# Minibinder variants against a Straboviridae macro domain-containing protein

The target is a macro domain-containing protein from Straboviridae.

Target sequence: MKIVKTDIFKYPCDAVCITTNGEIKKNGRAVMGAGVARSFRDKIKDIDLVFSYSLKQHGNVCRIFHKIGKVNIIAFPTKTLWQGHSDINLIRKSAKELNQLIIDNNLNTVLLPKPGCSNGGLIWNDVAKVLDEELHEHFENERVIIVYD

Starting binder: LTKAEKVEKELKKKADAYVKAFKGSKNTAPWAALDSYNALFEEFTKLALKRITQKEANEFIAYVLSLIGYKLRQ

Computed backbone of the complex, before any changes:
């Protein structure tokens, strides 16, 4: 498993994951209030509208919901709307879905922030074990790279 | 066509032009299109608000911008 301390906007990639929840605000925008999600909200002015549209059409699932230039933007669910806490079982499901997205879209370099560890209350070693179980080949071939800042 | 349908048609035309221009570009940097994309969003908002409310505009803009992402992946 390759782990890099970097600005996610500076590291070469063809896809980037945003750790997300399924909540939509009353104004119709998705909740992107902290961590990596906030960084993307601040930089890409429409992203919480586009993500809200994806949530309404497809639910809280791991999928490519946007593309800026050559970079695919992938929602990586770590929380459900109702619970407000990171869920290790949801992270496993999202990792399985990410595996399929990498295969189906021929992704070469996917950046994945540490899911569920900062504001989510999970321990990295537990999350890393789940991610390695579901994405092992992609970690071995550096198609998925764990990033933190 | 209703006001909203005219807005949607105009936004889709501009989205297609944006996709065509980006695919014809030789710039390969991952985030090179970020500023032009944010400018497109501002343009879509301005055009829509001439005819419809901000709430209606947000719905059409979100839909049309999601199509750009899909078309760029094709």
């Amino acid at each position: 498993m390759k782990i890099v301390k970097t600005d996610i906007f500076k590291y070469p990639c063809d896809a980037v994951c945003i750790t997300t929840n399924g909540e939509i605000k009353k104004n119709g925008r998705a909740v992107m209030g902290a961590g990596v999600a906030r960084s993307f909200r601040d930089k890409i002015k429409d992203i919480d509208l586009v993500f809200s549209y994806s949530l309404k059409q497809h639910g809280n699932v791991c999928r490519i919901f946007h593309k800026i230039g050559k970079v695919n933007i992938i929602a990586f669910p770590t929380k459900t709307l109702w619970q407000g806490h990171s869920d290790i079982n949801l992270i496993r499901k999202s990792a399985k879905e990410l595996n399929q997205l990498i295969i189906d879209n021929n992704l070469n370099t996917v950046l994945l922030p540490k899911p569920g560890c900062s504001n989510g209350g999970l321990i990295w070693n537990d999350v890393a074990k789940v991610l390695d179980e579901e994405l092992h080949e992609h970690f071995e071939n550096e198609r998925v790279i764990i990033v933190y800042d | 066509l209703t006001k909203a349908e005219k807005v949607e048609k105009e936004l889709k035309k501009k989205a297609d032009a944006y996709v065509k221009a980006f695919k014809g570009s030789k710039n390969t940097a991952p985030w090179a299109a970020l500023d032009s994309y944010n400018a497109l969003f501002e343009e879509f908002t301005k055009l829509a608000l001439k005819r419809i409310t901000q709430k209606e505009a947000n719905e059409f803009i979100a839909y049309v911008l999601s199509l750009i992402g899909y078309k760029l992946r094709q």

The structures and binding effects described here, however plausible, are computed predictions and have not been measured.

## Trial 1: F41→H/T45→M

In binder helix 2, F41 rests against target K45, D46 and L49, while T45 makes no lasting contact. The predicted result is a large gain in binding over the starting design, our first reference.

H41 leaves L49, stays against K45 and hydrogen-bonds to D46, which M45 grazes. A polar ring may suit this charged patch better than a phenyl, but neither replacement is tested alone. Both enter the reference.

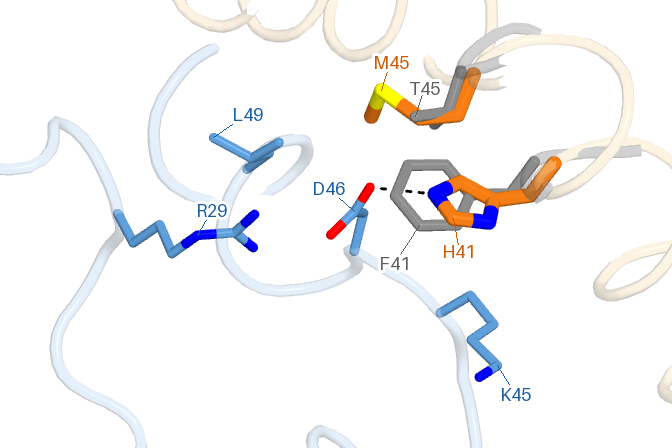
F41→H/T45→M near target R29, K45, D46 and L49, with old side chains gray, new ones orange and target residues blue. Dashes in these pictures mark polar contacts in a single prediction; the text goes by what most predictions agree on, which may be fewer bonds.

## Trial 2: F22→Y/L34→T

Binder F22, in helix 1, lies against target G69, and L34, in helix 2, against K43 and I68. Relative to the reference, predicted binding deteriorates.

Y22 adds a hydrogen bond to the target K70 backbone, while T34 keeps only K43. Losing the hydrophobic contact with I68 may outweigh the new bond, though the effects cannot be separated.

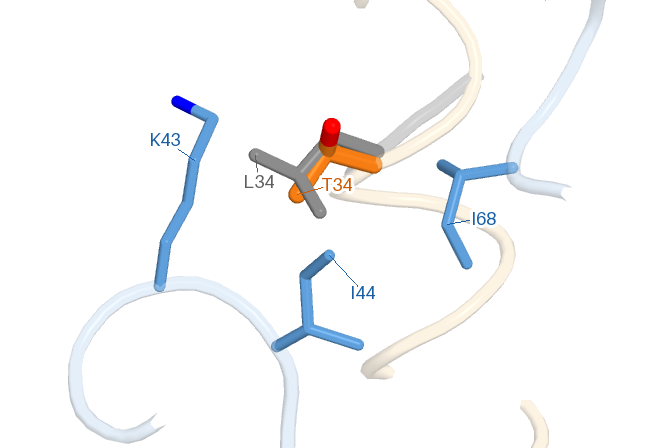
L34→T beside target K43, I44 and I68.

## Trial 3: W31→V/H41→K

Binder loop residue W31 sits among target F9, V16, F40, I44, I68 and V71, and H41 hydrogen-bonds to D46. This variant is modelled as a far weaker binder than the reference.

It cannot be placed reliably on the target, so no new contacts explain the result. Removing a large ring from a hydrophobic cluster is a plausible cause, but the lysine may contribute.

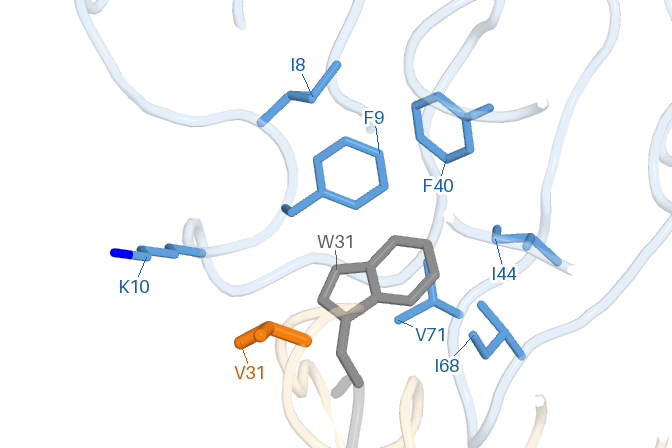
W31→V with target F9, F40, I44, I68 and V71.

## Trial 4: S66→D

Binder S66, in helix 3, lies against target Y53. With aspartate here, the interface is predicted to bind worse.

D66 still meets Y53, but binder R73 loses contact with target K67. A carboxylate probably pays to shed water beside an aromatic ring that offers little in return.

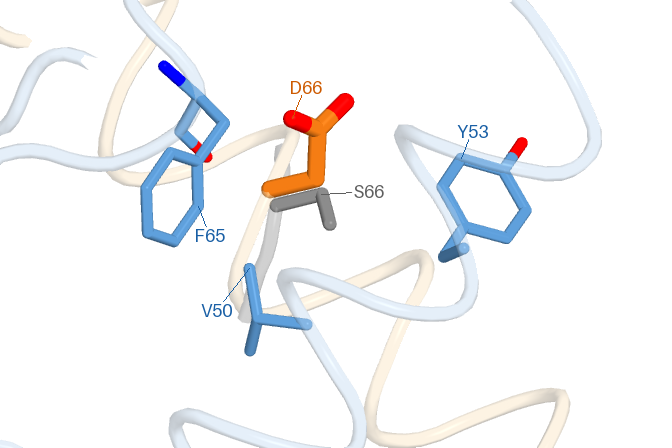
S66→D beside target V50, Y53 and F65.

## Trial 5: W31→V

Binder W31, which fills the cluster around target F40 and I68, is now replaced alone. The computed result is a loss of binding relative to the reference.

V31 touches target F9 and K10 and forms a backbone hydrogen bond with F9. Binder A29 and P30 gain contacts in that target loop, and Y18 bonds to the target G69 backbone, but L34 leaves I68. These adjustments apparently cannot make up for the buried indole.

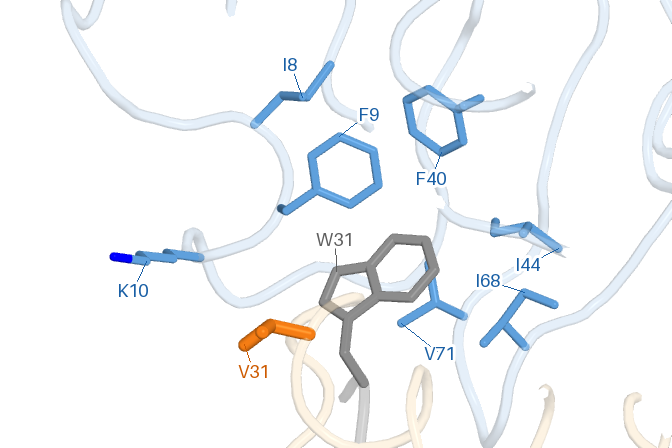
W31→V with target F9, K10, F40, I44 and I68.

## Trial 6: S66→T

Binder S66, against target Y53, becomes threonine. Relative to the reference, predicted binding improves.

The partner is still Y53, so the contacts alone do not explain the gain. The added methyl may cover the ring better while the side chain stays small and neutral. T66 is carried forward.

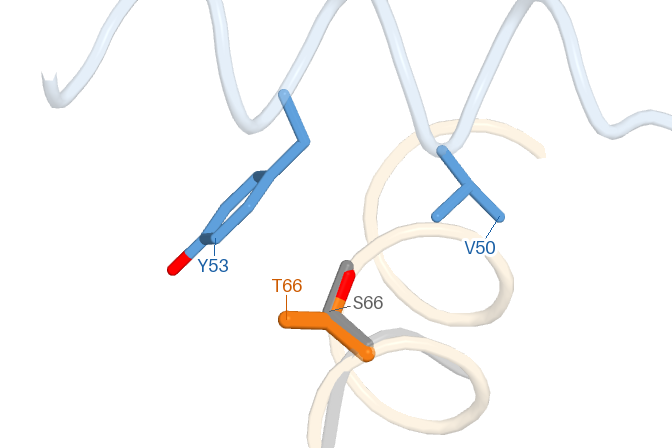
S66→T beside target V50 and Y53.

## Trial 7: W31→M

Binder W31, in the target's hydrophobic cluster, gives way to a flexible nonpolar chain. This binder is predicted to be far weaker than the reference.

M31 touches target F9 and K43 and makes a backbone hydrogen bond with F9, abandoning the rest of the cluster. Other contacts shift, with binder F22 leaving target K70 and R73 leaving K67. As with valine, hydrophobicity seems insufficient without tryptophan's broad, flat shape.

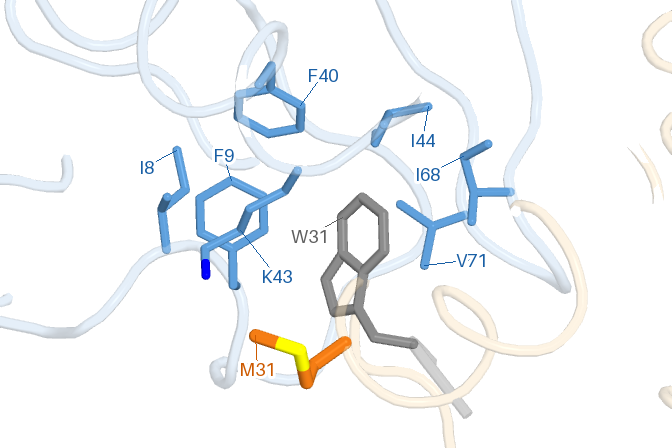
W31→M with target F9, F40, K43, I44 and I68.

## Trial 8: A62→K/Y63→E

In binder helix 3, A62 contacts target L49 and Y63 contacts Y53. With both replaced, the modelled interface binds worse.

K62 reaches L49 and Y53 but approaches target K56, while E63 only brushes Y53. Charge repulsion and lost aromatic packing could each contribute.

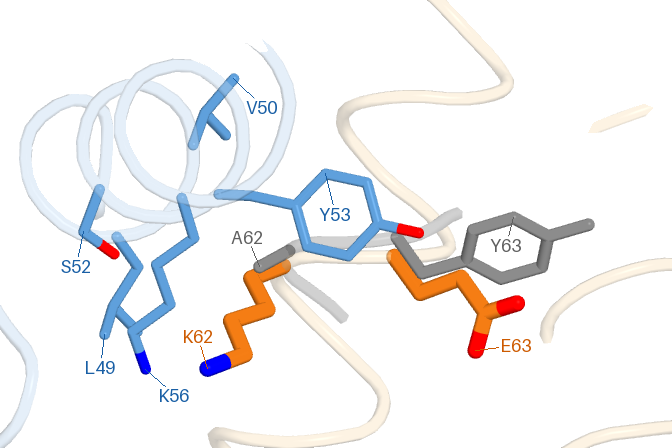
A62→K/Y63→E near target L49, Y53 and K56.

## Trial 9: A62→K

Binder A62, next to target L49, is replaced with Y63 left intact. The prediction is a loss of binding relative to the reference.

K62 keeps L49 and again lies near target K56. The lysine is thus unfavorable by itself, probably because it brings positive charges together.

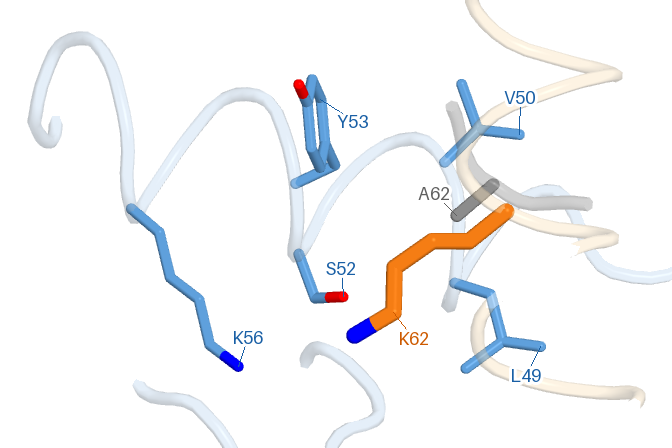
A62→K near target L49, Y53 and K56.

## Trial 10: R73→I

At the end of binder helix 3, R73 lies along target I64 and K67 and hydrogen-bonds to N105. Against the reference, computed binding deteriorates sharply.

I73 retains I64 and K67 but cannot bond to N105, which suggests that arginine's long reach and polar tip matter beyond simple packing.

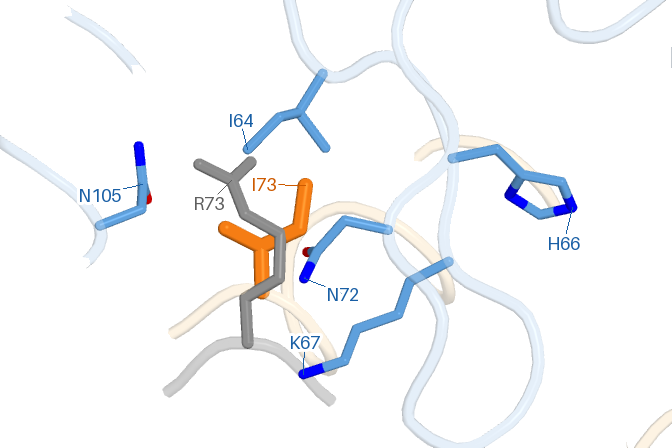
R73→I beside target I64, K67 and N105.

## Trial 11: R73→A

Binder R73, spanning target I64, K67 and N105, is cut back to a methyl. The binder is expected to be far weaker than the reference.

A73 merely grazes K67, and binder F22 loses target K70. Both replacements at position 73 lack the N105 bond, a likely shared cause.

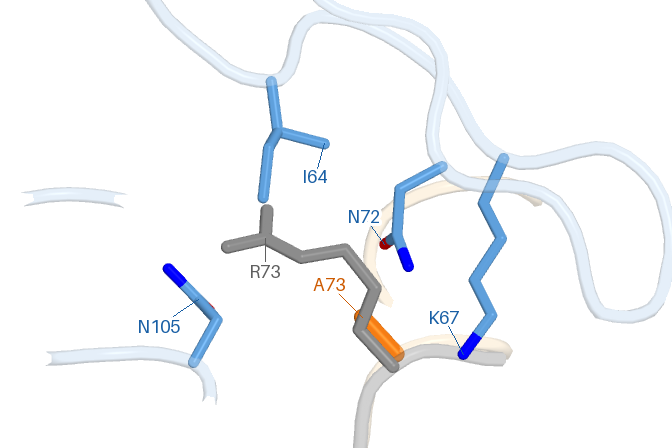
R73→A beside target I64, K67 and N105.

## Trial 12: Y37→V

Binder Y37, in helix 2, contacts target I44, H66 and I68 and hydrogen-bonds to H66. With valine, the interface is predicted to bind about as well as before.

V37 keeps only I68. Target I44 passes from binder W31 to L34, and W31 gains target I73, so repacking may offset the loss. The reference keeps Y37.

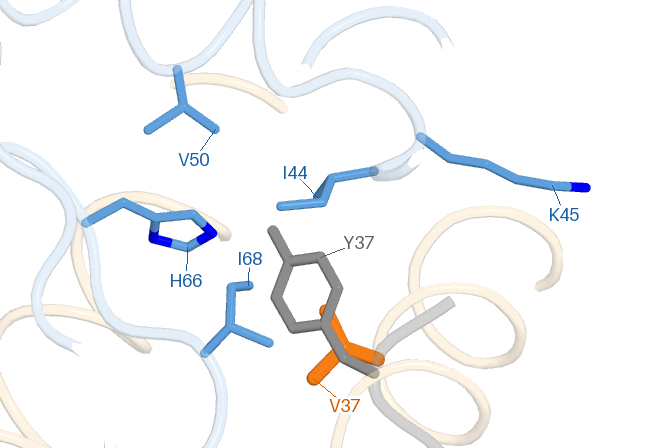
Y37→V beside target I44, H66 and I68.

## Trial 13: P30→F

Binder loop residue P30 lightly touches target P12, C13, I68, K70 and V71. The modelled result is a large loss of binding relative to the reference.

F30 settles against target F9, I68 and V71, while binder W31 loses V16 and F40. The new ring probably competes with tryptophan for the same cluster. Binder R73 also comes near the like charge of target R63.

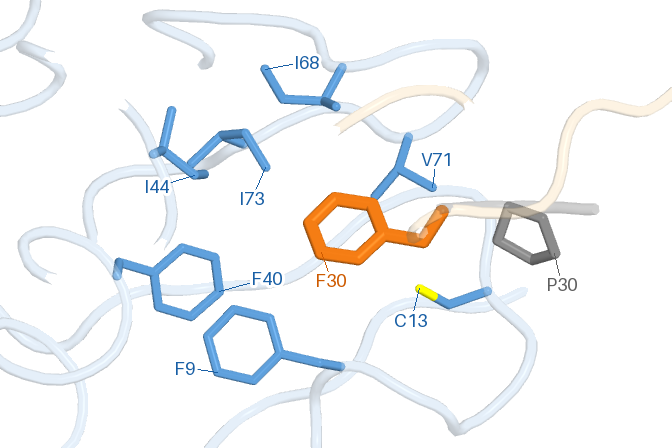
P30→F with target F9, F40, I68 and V71.

## Trial 14: A33→M

Binder A33, in helix 2, just brushes target I68 and G69. Relative to the reference, predicted binding deteriorates.

M33 finds no stable partner, and target K70 gains a backbone hydrogen bond with binder P30 but loses F22. The cause is unclear, though extra bulk may disturb the local fit.

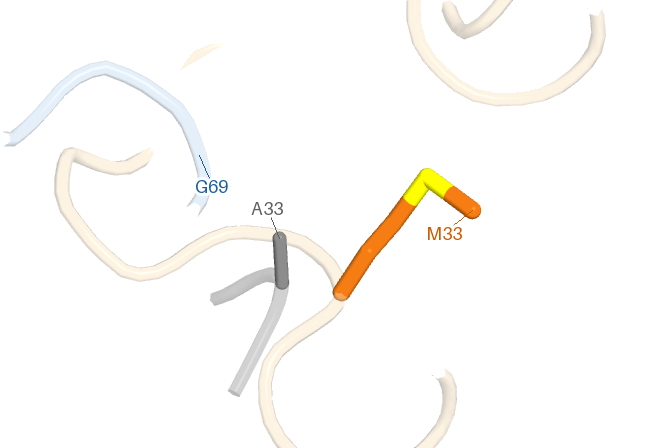
A33→M near target G69.

## Trial 15: Y70→E

Binder Y70, in helix 3, has no persistent contact with the target. The glutamate variant is predicted to be a stronger binder than the reference.

E70 has no partner either, so contacts do not explain the gain. Longer-range attraction to this lysine-rich target face is one possibility. E70 is carried forward.

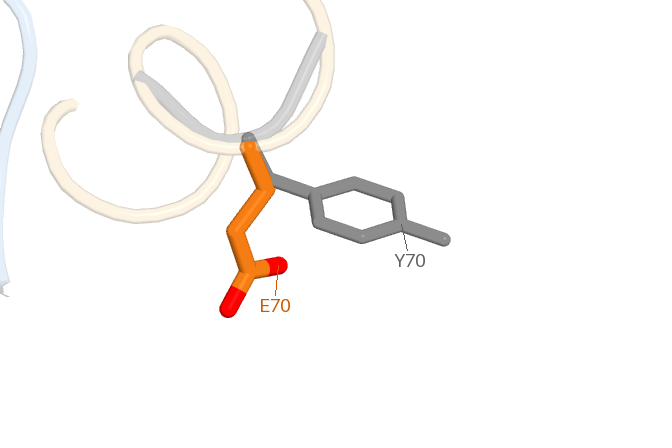
Y70→E, with no target residue close enough to draw.

## Trial 16: H41→A

Binder H41 lies against target K45 and D46 and hydrogen-bonds to D46. With alanine, the computed interface binds better.

A41 keeps only K45. Binder P30 and N58 gain hydrogen bonds to the backbones of target K70 and N27, respectively, and L34 gains I44, while L72 loses its backbone bond to K67. The D46 bond is evidently dispensable, and a small side chain may let the binder seat better. A41 joins the reference.

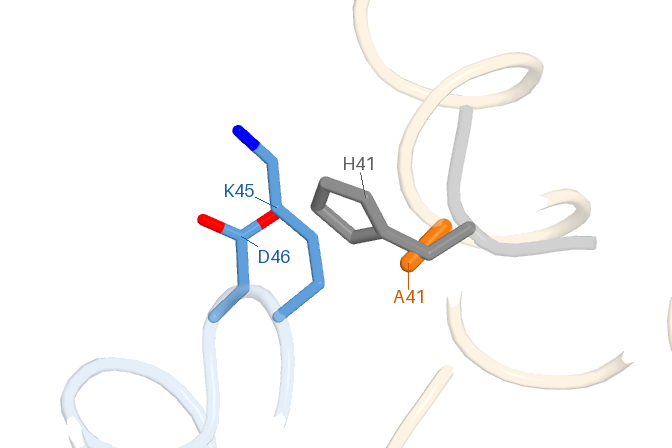
H41→A beside target K45 and D46.

## Trial 17: I61→V

Binder I61, in helix 3, makes glancing contact with target D46 and L49. Predicted binding is roughly on a par with the reference.

V61 brushes only D46, suggesting that the missing methyl contributes little. The reference keeps I61.

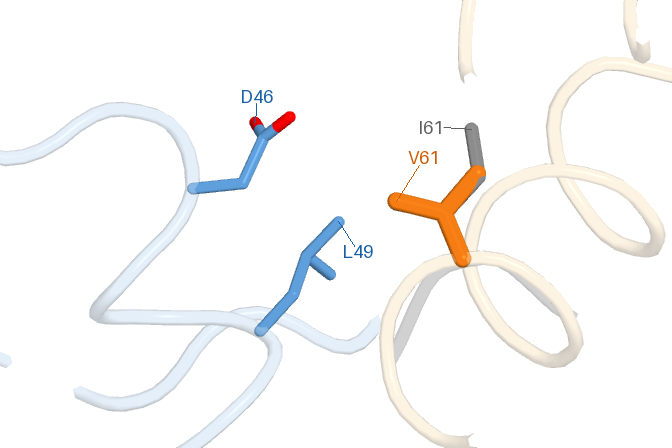
I61→V near target D46 and L49.

## What the target wants from a binder

The best design comes from trial 16. It carries F41→A/T45→M/S66→T/Y70→E and is predicted to bind far better than the start, with a confidently modelled interface.

Final binder: LTKAEKVEKELKKKADAYVKAFKGSKNTAPWAALDSYNALAEEFMKLALKRITQKEANEFIAYVLTLIGEKLRQ

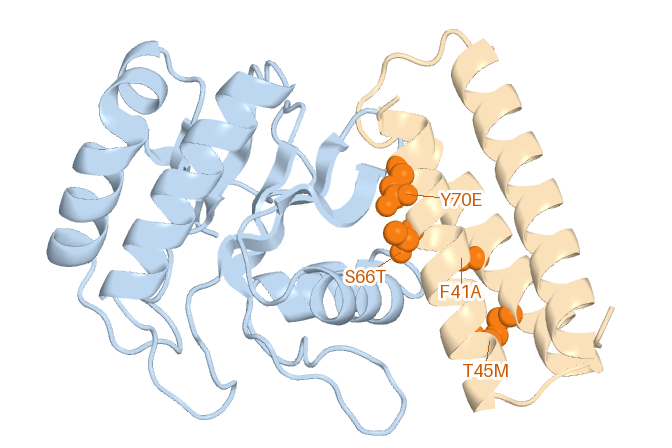
The final complex, with the target pale blue, the binder pale orange and side chains that differ from the start as orange spheres.

The predictions favor two binder anchors: tryptophan at 31, filling the hydrophobic cluster around target F9, V16, F40 and I68, and arginine at 73, lying along target I64 and K67 to reach N105.

Between them, they favor small, neutral binder side chains: alanine at 41 against target K45, alanine at 62 against L49 and threonine at 66 against Y53. Glutamate is preferred to tyrosine at binder position 70, without direct contact. Binder F22, L34, M45 and Y63 are reasonable to keep, though none is tested alone, and positions 37 and 61 tolerate valine.

The predictions disfavor shrinking either anchor, adding bulk at binder positions 30 or 33, placing lysine near target K56 and setting aspartate against target Y53.